User: An acyl carrier protein from Naviculales offers a site where acidic side chains lie among hydrophobic patches, across helices and loops. How can a nanobody cover the greasy parts while giving the charges suitable partners?

The target is: MFSAARLVASRVATRATSHAIMGALRPPPPSLAYTMRHFSAPPAFLDPAEVLDRIVTVVKNFDQVDPAKVNPAVKFADDLGLDSLDIVEVVMAIEDEFAIEIPDQEADKMSSIADAVEYISTHPMAK

The starting nanobody is: QVQLVESGGGLVQAGASLRLSCAASGSTSGEFPINLGWYRQAPGKQRELVAAIFESSKRTNYADSVKGRFTISRDRAKNMVYLQMNSLKPEDTAVYYCNFLSFEDFTSERSWGQGTQVTVSS

Folding the sequences together gives this model.
Amino acid sequence: MFSAARLVASRVATRATSHAIMGALRPPPPSLAYTMRHFSAPPAFLDPAEVLDRIVTVVKNFDQVDPAKVNPAVKFADDLGLDSLDIVEVVMAIEDEFAIEIPDQEADKMSSIADAVEYISTHPMAK
Amino acid sequence: QVQLVESGGGLVQAGASLRLSCAASGSTSGEFPINLGWYRQAPGKQRELVAAIFESSKRTNYADSVKGRFTISRDRAKNMVYLQMNSLKPEDTAVYYCNFLSFEDFTSERSWGQGTQVTVSS
């Protein structure tokens, strides 16, 4: 989306004289070229720093969680005081945030934010 | 707190290999980071993650464009991180940076070193 020509094509696409624009033999306007470059699927490889920020936000928004206690090293149960049901709900919120399903075996291993960051950052389908 | 210095870049021909190094200094914790990563930025493009290694599990992950050609590794005794780059292509031309995610600073305000230039000519 750096080219002014693409933005110019957008302006051209909104003109009433579209036949003259089509006569210039340019691709049809507008939404495909403009939006495809900005809305292509995220890479299969999320930056762990981005993953951390997103997970911290999810965890801080949980009703039972004191936001001041949230950091990457905290344990959900031991440090944040979450029971087993709370932890399931946190894992489900993480699944929703990254558009994946986490198998129960892997969810059972997620005792901290850092554990979740590692799992999500190495997941092939996390978005 | 911790300063990361990249080295090992240079000008090479397509198909050649290079090994980048990342030295960590100033760390007082002795604690390992959550992960270390190599990033690159080509002129006019955004910085992109190329490879990551997670300290506890030693799992690695790579961008699709470099899978099978690049290998990230860690030498804990020397406090070094490496990126072995094989079968280099002109498209790999970029400034390469290392960075890590630590327990001490999770504010997401990351500082970047000066990087090391890799230039691959055809």

Expert: It needs both shape fit and polar pairing. All structures and outcomes here come from prediction, not measurement. Numbering is sequential along each chain, rather than by an antibody scheme; edits are always to the binder, and the residues they contact belong to the target.

User: The first candidate is F103Y/F106W/S108T, in CDR3. Phe103 touches the target's Pro72, Ala73 and Ala114, Phe106 meets Val56, Asn71 and Pro72, and Ser108 has no steady partner. What happens?

Expert: The modelled interface improves, making this the best design so far. Tyr103 lies against Leu52, Asn71 and Pro72, Trp106 reaches Lys60 and Ala68, and Thr108 meets Ala49. Broader coverage may explain the gain.

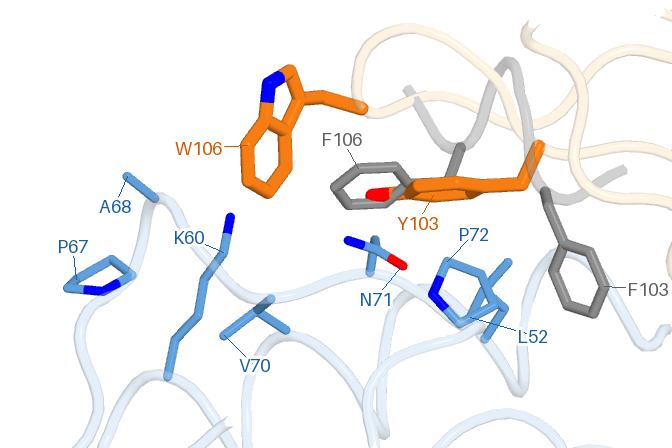
F106W and F103Y near the target's Leu52, Lys60 and Pro72, with old side chains gray, new ones orange and target residues blue. These views use one predicted model apiece and draw its polar contacts as dashes; a bond that most other predictions lack is treated as absent in the text.

User: Building on that, what about S56K/K58G/Y103W? In CDR2, Ser56 hydrogen-bonds through its backbone to Glu118 and Lys58 has no steady contact; Tyr103 sits by Pro72.

Expert: The set is predicted to be harmless, but no better, and is not kept. Lys56 forms a salt bridge with Asp115, Gly58 stays free, and Trp103 touches Pro72 and Ala73 but leaves Leu52. Gains and losses may cancel.

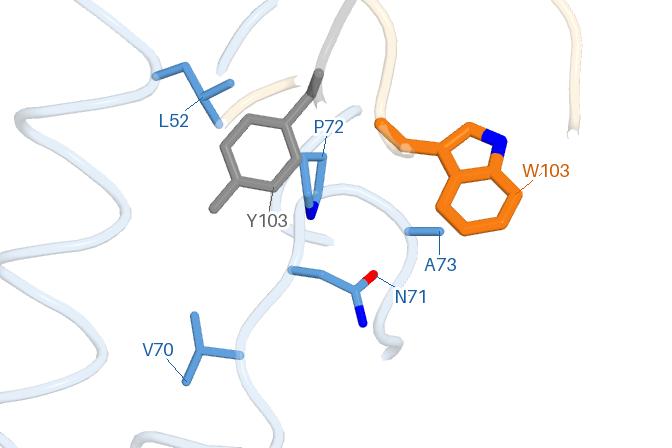
Y103W beside the target's Leu52, Pro72 and Ala73.

User: And R59I/L101R/Y103I? Arg59 in CDR2 pairs with the target's Glu106, Leu101 in CDR3 covers Pro48 and Ala49, and Tyr103 covers Leu52, Asn71 and Pro72.

Expert: The modelled interface deteriorates sharply, with no reliable placement of the binder. Losing a salt bridge and putting charge on a nonpolar patch are both plausible causes.

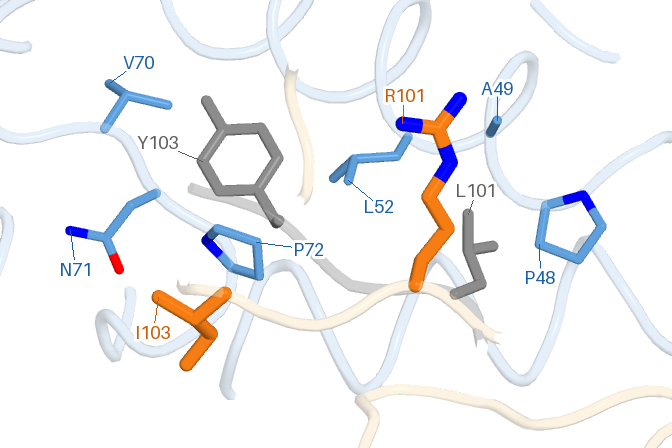
L101R and Y103I, laid onto the earlier pose, near the target's Pro48, Ala49 and Pro72.

User: Consider F32Y/F54M/Y103M/R110I. Phe32 in CDR1 touches Pro72, Ala73 and Ala114; Phe54 in CDR2 spans Pro48, Glu118, Ser121 and Thr122; Tyr103 adjoins Pro72; Arg110 in CDR3 pairs with Asp47.

Expert: These edits are predicted to be harmful. The binder shifts: Tyr32 meets Val74 and Ala114, Met54 retains only Glu118, Met103 finds Leu52 and Ile113, and Ile110 touches Ala49. Flexible methionines may replace flat rings poorly.

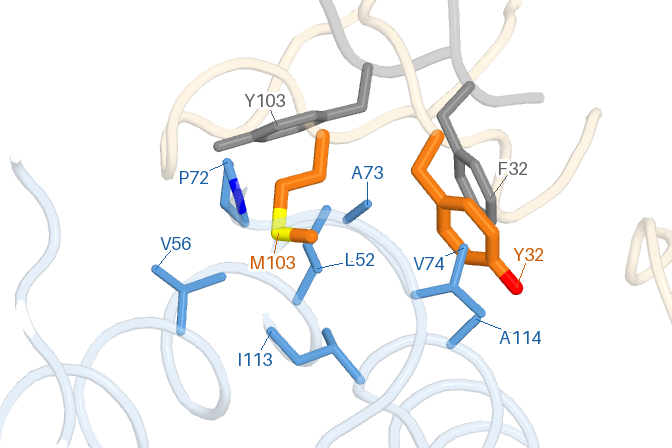
Y103M and F32Y near the target's Leu52, Val74, Ile113 and Ala114.

User: How does F32V/N61L/L101Y fare? Phe32 lies by Pro72 and Leu101 by Pro48, while Asn61 in CDR2 touches Phe45 and Thr122 and hydrogen-bonds to the backbone of Ser121.

Expert: The modelled interface deteriorates, and the pose becomes uncertain. Leucine cannot make asparagine's hydrogen bond, though the other size changes may matter too.

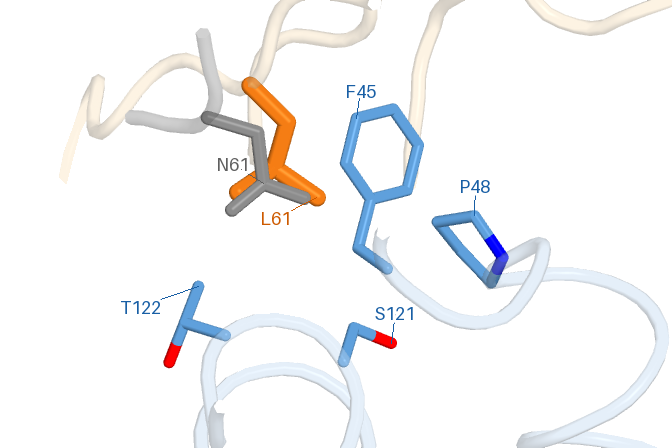
N61L among the target's Phe45, Pro48, Ser121 and Thr122.

User: What about F54S/E55D/S57I/L101M? Phe54 and Leu101 both touch Pro48, Glu55 grazes Glu118, and Ser57 hydrogen-bonds to Glu118 through backbone and side chain.

Expert: This is predicted to be very harmful, leaving no dependable pose. Removing both the ring and the hydroxyl at 57 probably weakens CDR2's hold on that helix.

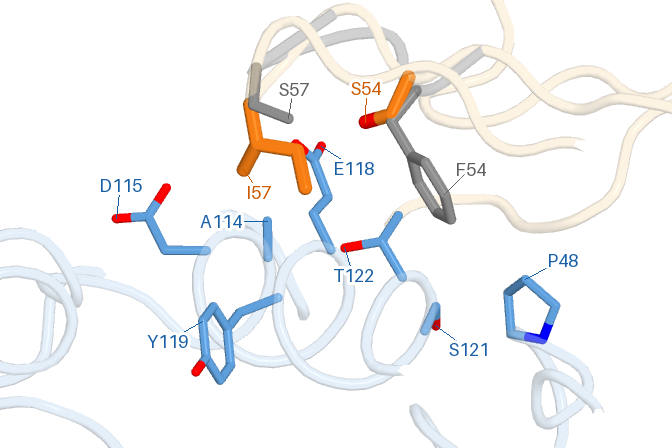
F54S and S57I, laid onto the earlier pose, near the target's Pro48, Glu118 and Thr122.

User: Take R59P/T60I/Y103S. Arg59 pairs with the target's Glu106, Thr60 brushes Thr122, and Tyr103 rests on Leu52, Asn71 and Pro72.

Expert: The modelled interface deteriorates badly, and no convincing complex emerges. Proline removes the charge and may distort the backbone, while serine offers little nonpolar surface.

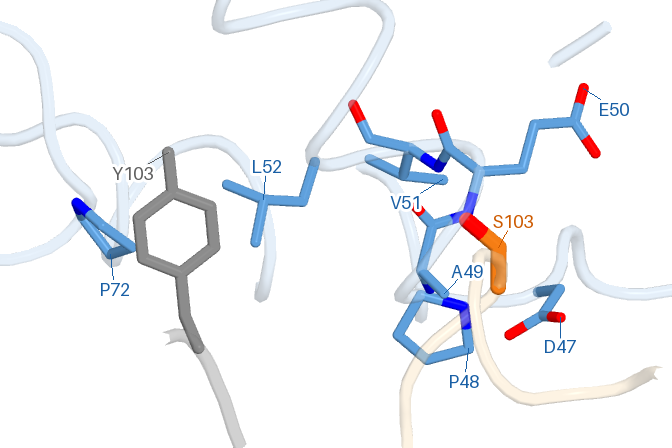
Y103S, laid onto the earlier pose, near the target's Pro48, Leu52 and Pro72.

User: And F54I/E55Q/S56Q? These CDR2 neighbours all contact Glu118, with Phe54 also reaching Pro48, Ser121 and Thr122.

Expert: Together they are predicted to be severely harmful; the binder finds no settled position. Isoleucine keeps hydrophobicity, so ring shape may count, although the glutamines confound that reading.

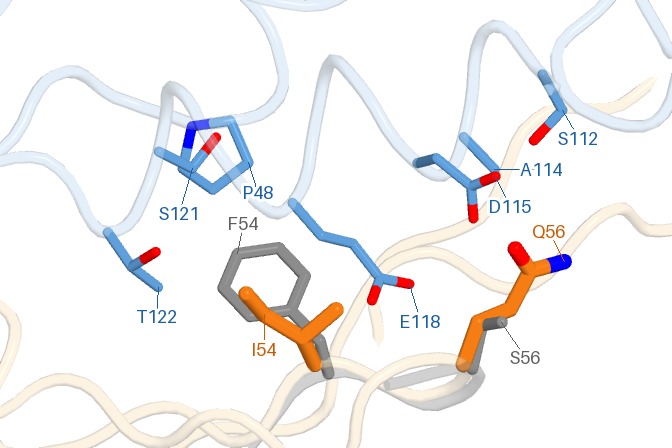
F54I and S56Q, laid onto the earlier pose, near the target's Asp115, Glu118 and Thr122.

User: What of F54R/R59Y/Y103W? Phe54 and Arg59 both lie against Glu118 and Thr122, Arg59 also pairs with the target's Glu106, and Tyr103 touches Pro72.

Expert: The modelled interface deteriorates greatly, with no trustworthy pose. The second candidate tolerated Trp103, so suspicion falls on exchanging ring and charge in CDR2.

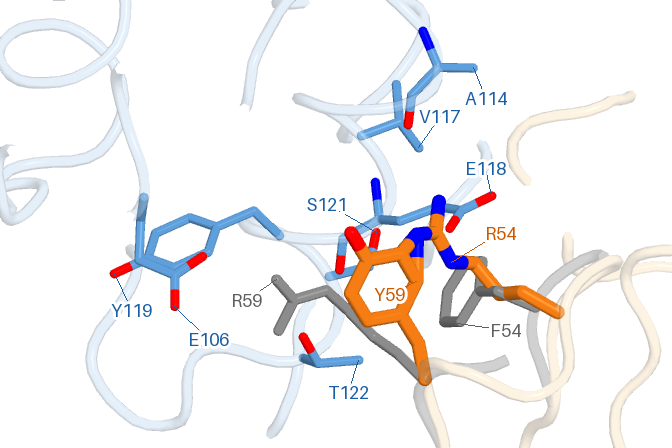
F54R and R59Y, laid onto the earlier pose, near the target's Glu106, Glu118 and Thr122.

User: Now S56K/S57T/T108S. Both serines hydrogen-bond to Glu118, and Thr108 touches Ala49.

Expert: This is predicted to be very helpful and becomes the best design so far. Lys56 pairs with Asp115, Thr57 hydrogen-bonds to Glu118 and nestles against it, and Ser108 loses steady contact. Threonine keeps the hydroxyl and adds a methyl, plausibly tightening the fit. Lys56 appeared earlier without a net gain, so it cannot simply take the credit.

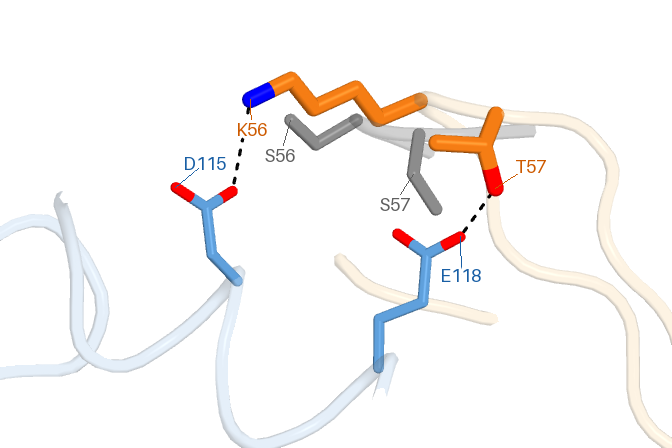
S57T and S56K beside the target's Asp115 and Glu118.

User: From there, what does F54Y/T57A/Y103W do? Phe54 spans Pro48, Val117, Glu118, Ser121 and Thr122, Thr57 bonds to Glu118, and Tyr103 now covers Pro72, Ala73 and Ala114.

Expert: The modelled interface deteriorates steeply, and placement is unreliable. Alanine cannot supply the side-chain hydrogen bond, and tyrosine's hydroxyl may crowd position 54.

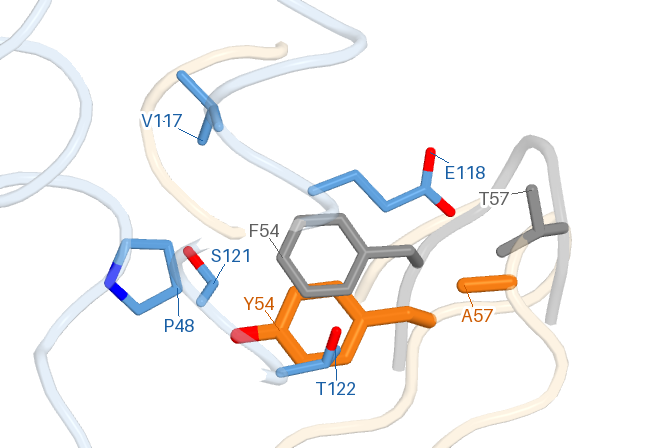
F54Y and T57A near the target's Pro48, Val117 and Glu118.

User: And R59S/N61L/Y103F? Arg59 here only skims Glu118, Tyr119 and Thr122, Asn61 bonds to Ser121's backbone, and Tyr103 covers Pro72, Ala73 and Ala114.

Expert: They are predicted to be harmful. Phe103 keeps those partners and Ser59 makes only faint contact. Leu61 touches Phe45, Pro48, Ser121 and Thr122, but the added packing apparently does not repay the lost hydrogen bond or arginine.

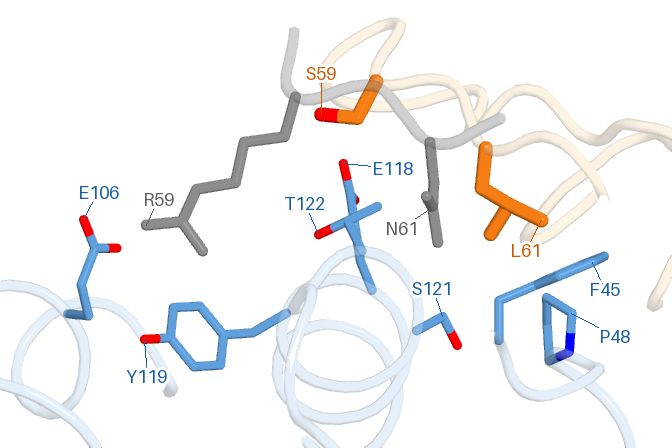
N61L and R59S near the target's Phe45, Glu106, Ser121 and Thr122.

User: How about N35V/A52L/Y103V/W106M? Asn35 in CDR1 touches Pro48, Ala52 in CDR2 brushes Phe45, Tyr103 adjoins Pro72, and Trp106 now covers Leu52, Val56, Asn71 and Pro72.

Expert: The modelled interface deteriorates. Val35 and the binder's new Leu52 touch Pro48, while Phe54 loses it and Lys56 loses Asp115. Met106 stays by Pro72, but Val103 hardly reaches it. Crowding in CDR2 and losing both rings could each contribute.

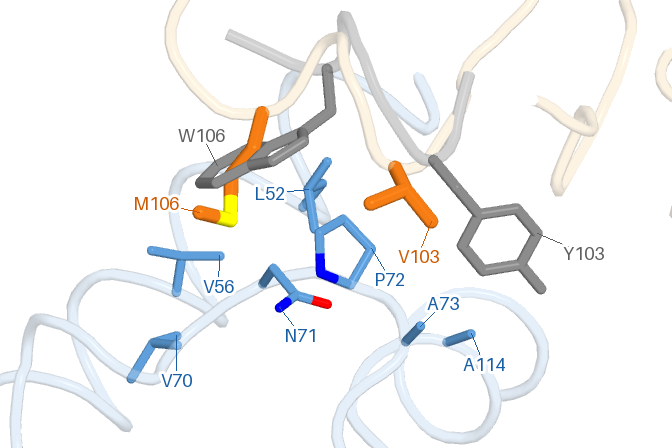
W106M and Y103V near the target's Leu52, Val56 and Pro72.

User: Consider T57R/T60Y/L101R. Thr57 bonds to Glu118, Thr60 grazes Thr122, and Leu101 covers Pro48, Ala49 and Leu52.

Expert: The set is predicted to be highly harmful. The binder docks differently: Arg57 pairs with the target's Asp104, Arg101 with Asp63, Asp86 and Glu89, and Tyr60 has no steady partner. The arginines probably suit the original site poorly, and salt bridges elsewhere do not compensate.

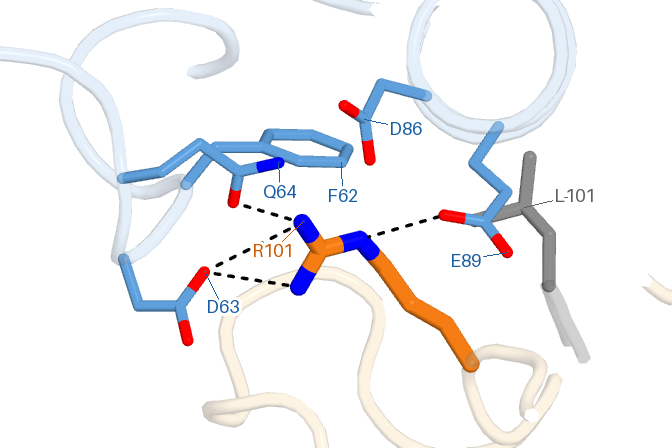
L101R, with the old binder laid onto the new pose, near the target's Asp63, Asp86 and Glu89.

User: What about N35A/Y103W/E104A/W106G? Asn35 touches Pro48, Tyr103 covers Pro72, Ala73 and Ala114, Glu104 has no steady partner, and Trp106 covers Leu52, Val56, Asn71 and Pro72.

Expert: The modelled interface improves, and this becomes the best design so far. Trp103 inherits Trp106's contacts, Phe32 takes over Tyr103's, and Ala35, Ala104 and Gly106 make no steady contact. Glycine may make room for the relocated tryptophan, and dropping a negative charge may suit this acidic target.

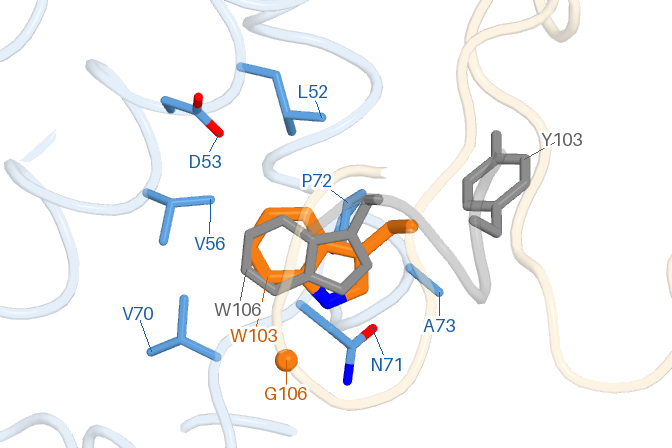
Y103W and W106G near the target's Leu52, Val56, Asn71 and Pro72.

User: On that background, how does I34W/N61F/L101F/W103Y do? Ile34 in CDR1 and Trp103 both touch Pro72, Asn61 bonds to Ser121, and Leu101 covers Pro48 and Ala49.

Expert: It is predicted to be extremely harmful, without a credible pose. The added rings may overfill the interface, and Asn61's hydrogen bond cannot survive.

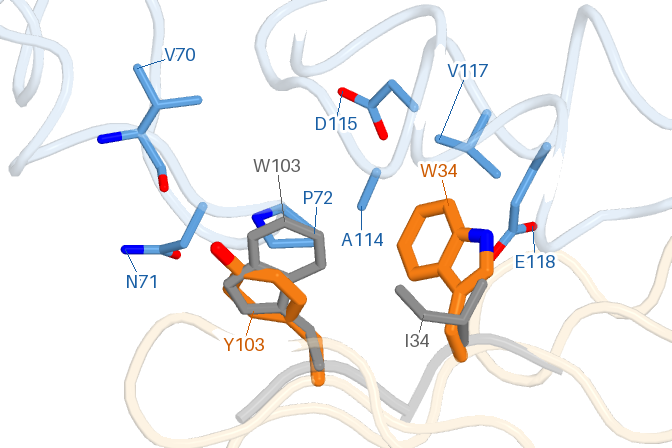
W103Y and I34W, laid onto the earlier pose, near the target's Pro72, Ala114 and Val117.

User: And K58G/S102G/R110Q? Lys58 skims Glu118, Ser102 in CDR3 has no steady partner, and Arg110 pairs with Asp47.

Expert: These are predicted to be harmless, yet bring no gain and are not kept. Gly58 is free, Gly102 brushes Leu52, and Gln110 rests on Ala49. The Asp47 salt bridge seems dispensable here.

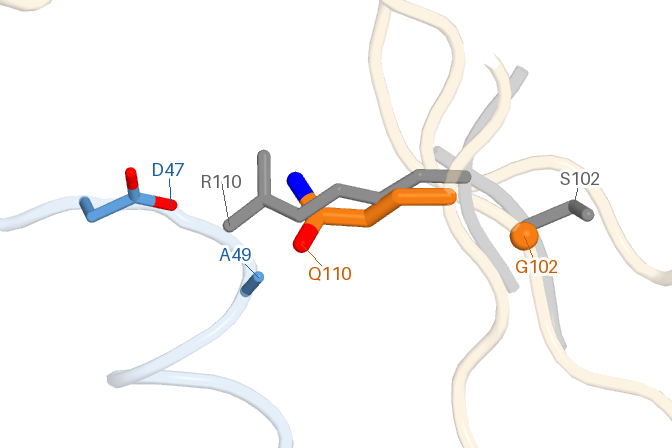
R110Q and S102G near the target's Asp47 and Ala49.

User: What does I34L/R59Y/N61K/R110N do? Ile34 touches Pro72, Arg59 pairs with the target's Glu106, Asn61 meets Phe45, Ser121 and Thr122, and Arg110 pairs with Asp47.

Expert: The modelled interface deteriorates heavily. Leu34 adds Leu52 and Ala114, but Tyr59 only grazes Thr122 and Asn110 only grazes Ala49. Lys61 keeps the Ser121 hydrogen bond without the surrounding packing. Since replacing Arg110 was just tolerated, positions 59 and 61 are likelier causes.

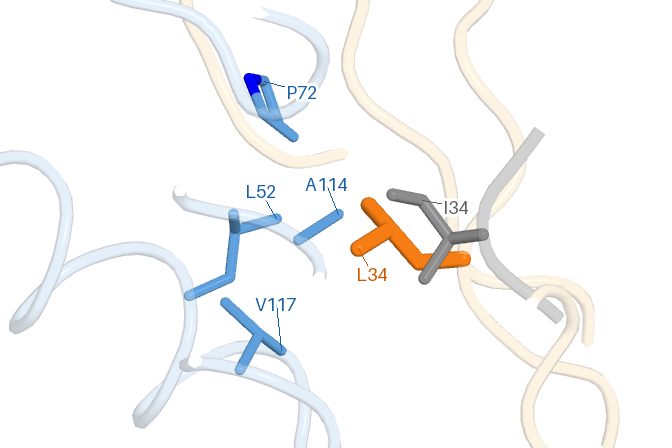
I34L among the target's Leu52, Pro72, Ala114 and Val117.

User: Which design is best overall?

Expert: The fifteenth candidate, carrying N35A/S56K/S57T/F103W/E104A/F106G relative to the start. Its predicted interface is confident and much improved.

Its sequence is: QVQLVESGGGLVQAGASLRLSCAASGSTSGEFPIALGWYRQAPGKQRELVAAIFEKTKRTNYADSVKGRFTISRDRAKNMVYLQMNSLKPEDTAVYYCNFLSWADGTSERSWGQGTQVTVSS

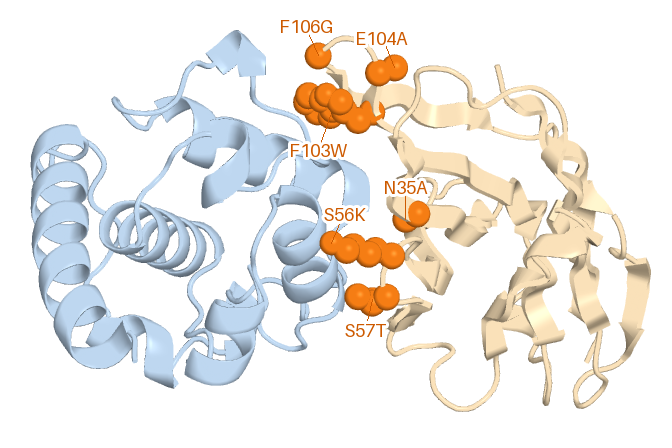
The whole final complex, with the target pale blue, the binder pale orange and side chains that differ from the start as orange spheres.

User: So what does this target want from a binder?

Expert: The predictions favor aromatic cover around the target's Pro72, from the binder's Trp103 and Phe32, with a small residue at 106. Near the target's Pro48, they favor Phe54 and Leu101. For polar partners, they favor Lys56 for Asp115, Thr57 for Glu118, Arg59 for Glu106 and Asn61 for the Ser121 backbone. Framework Tyr39 hydrogen-bonds to Asp47, while Arg110 looks more negotiable.

Edits always came in groups, so these assignments are inferences. Still, the predictions argue against replacing Phe54, Arg59 or Asn61, losing the hydroxyl at 57, putting charge or a ring at 101, or shrinking 103 to a nonaromatic side chain.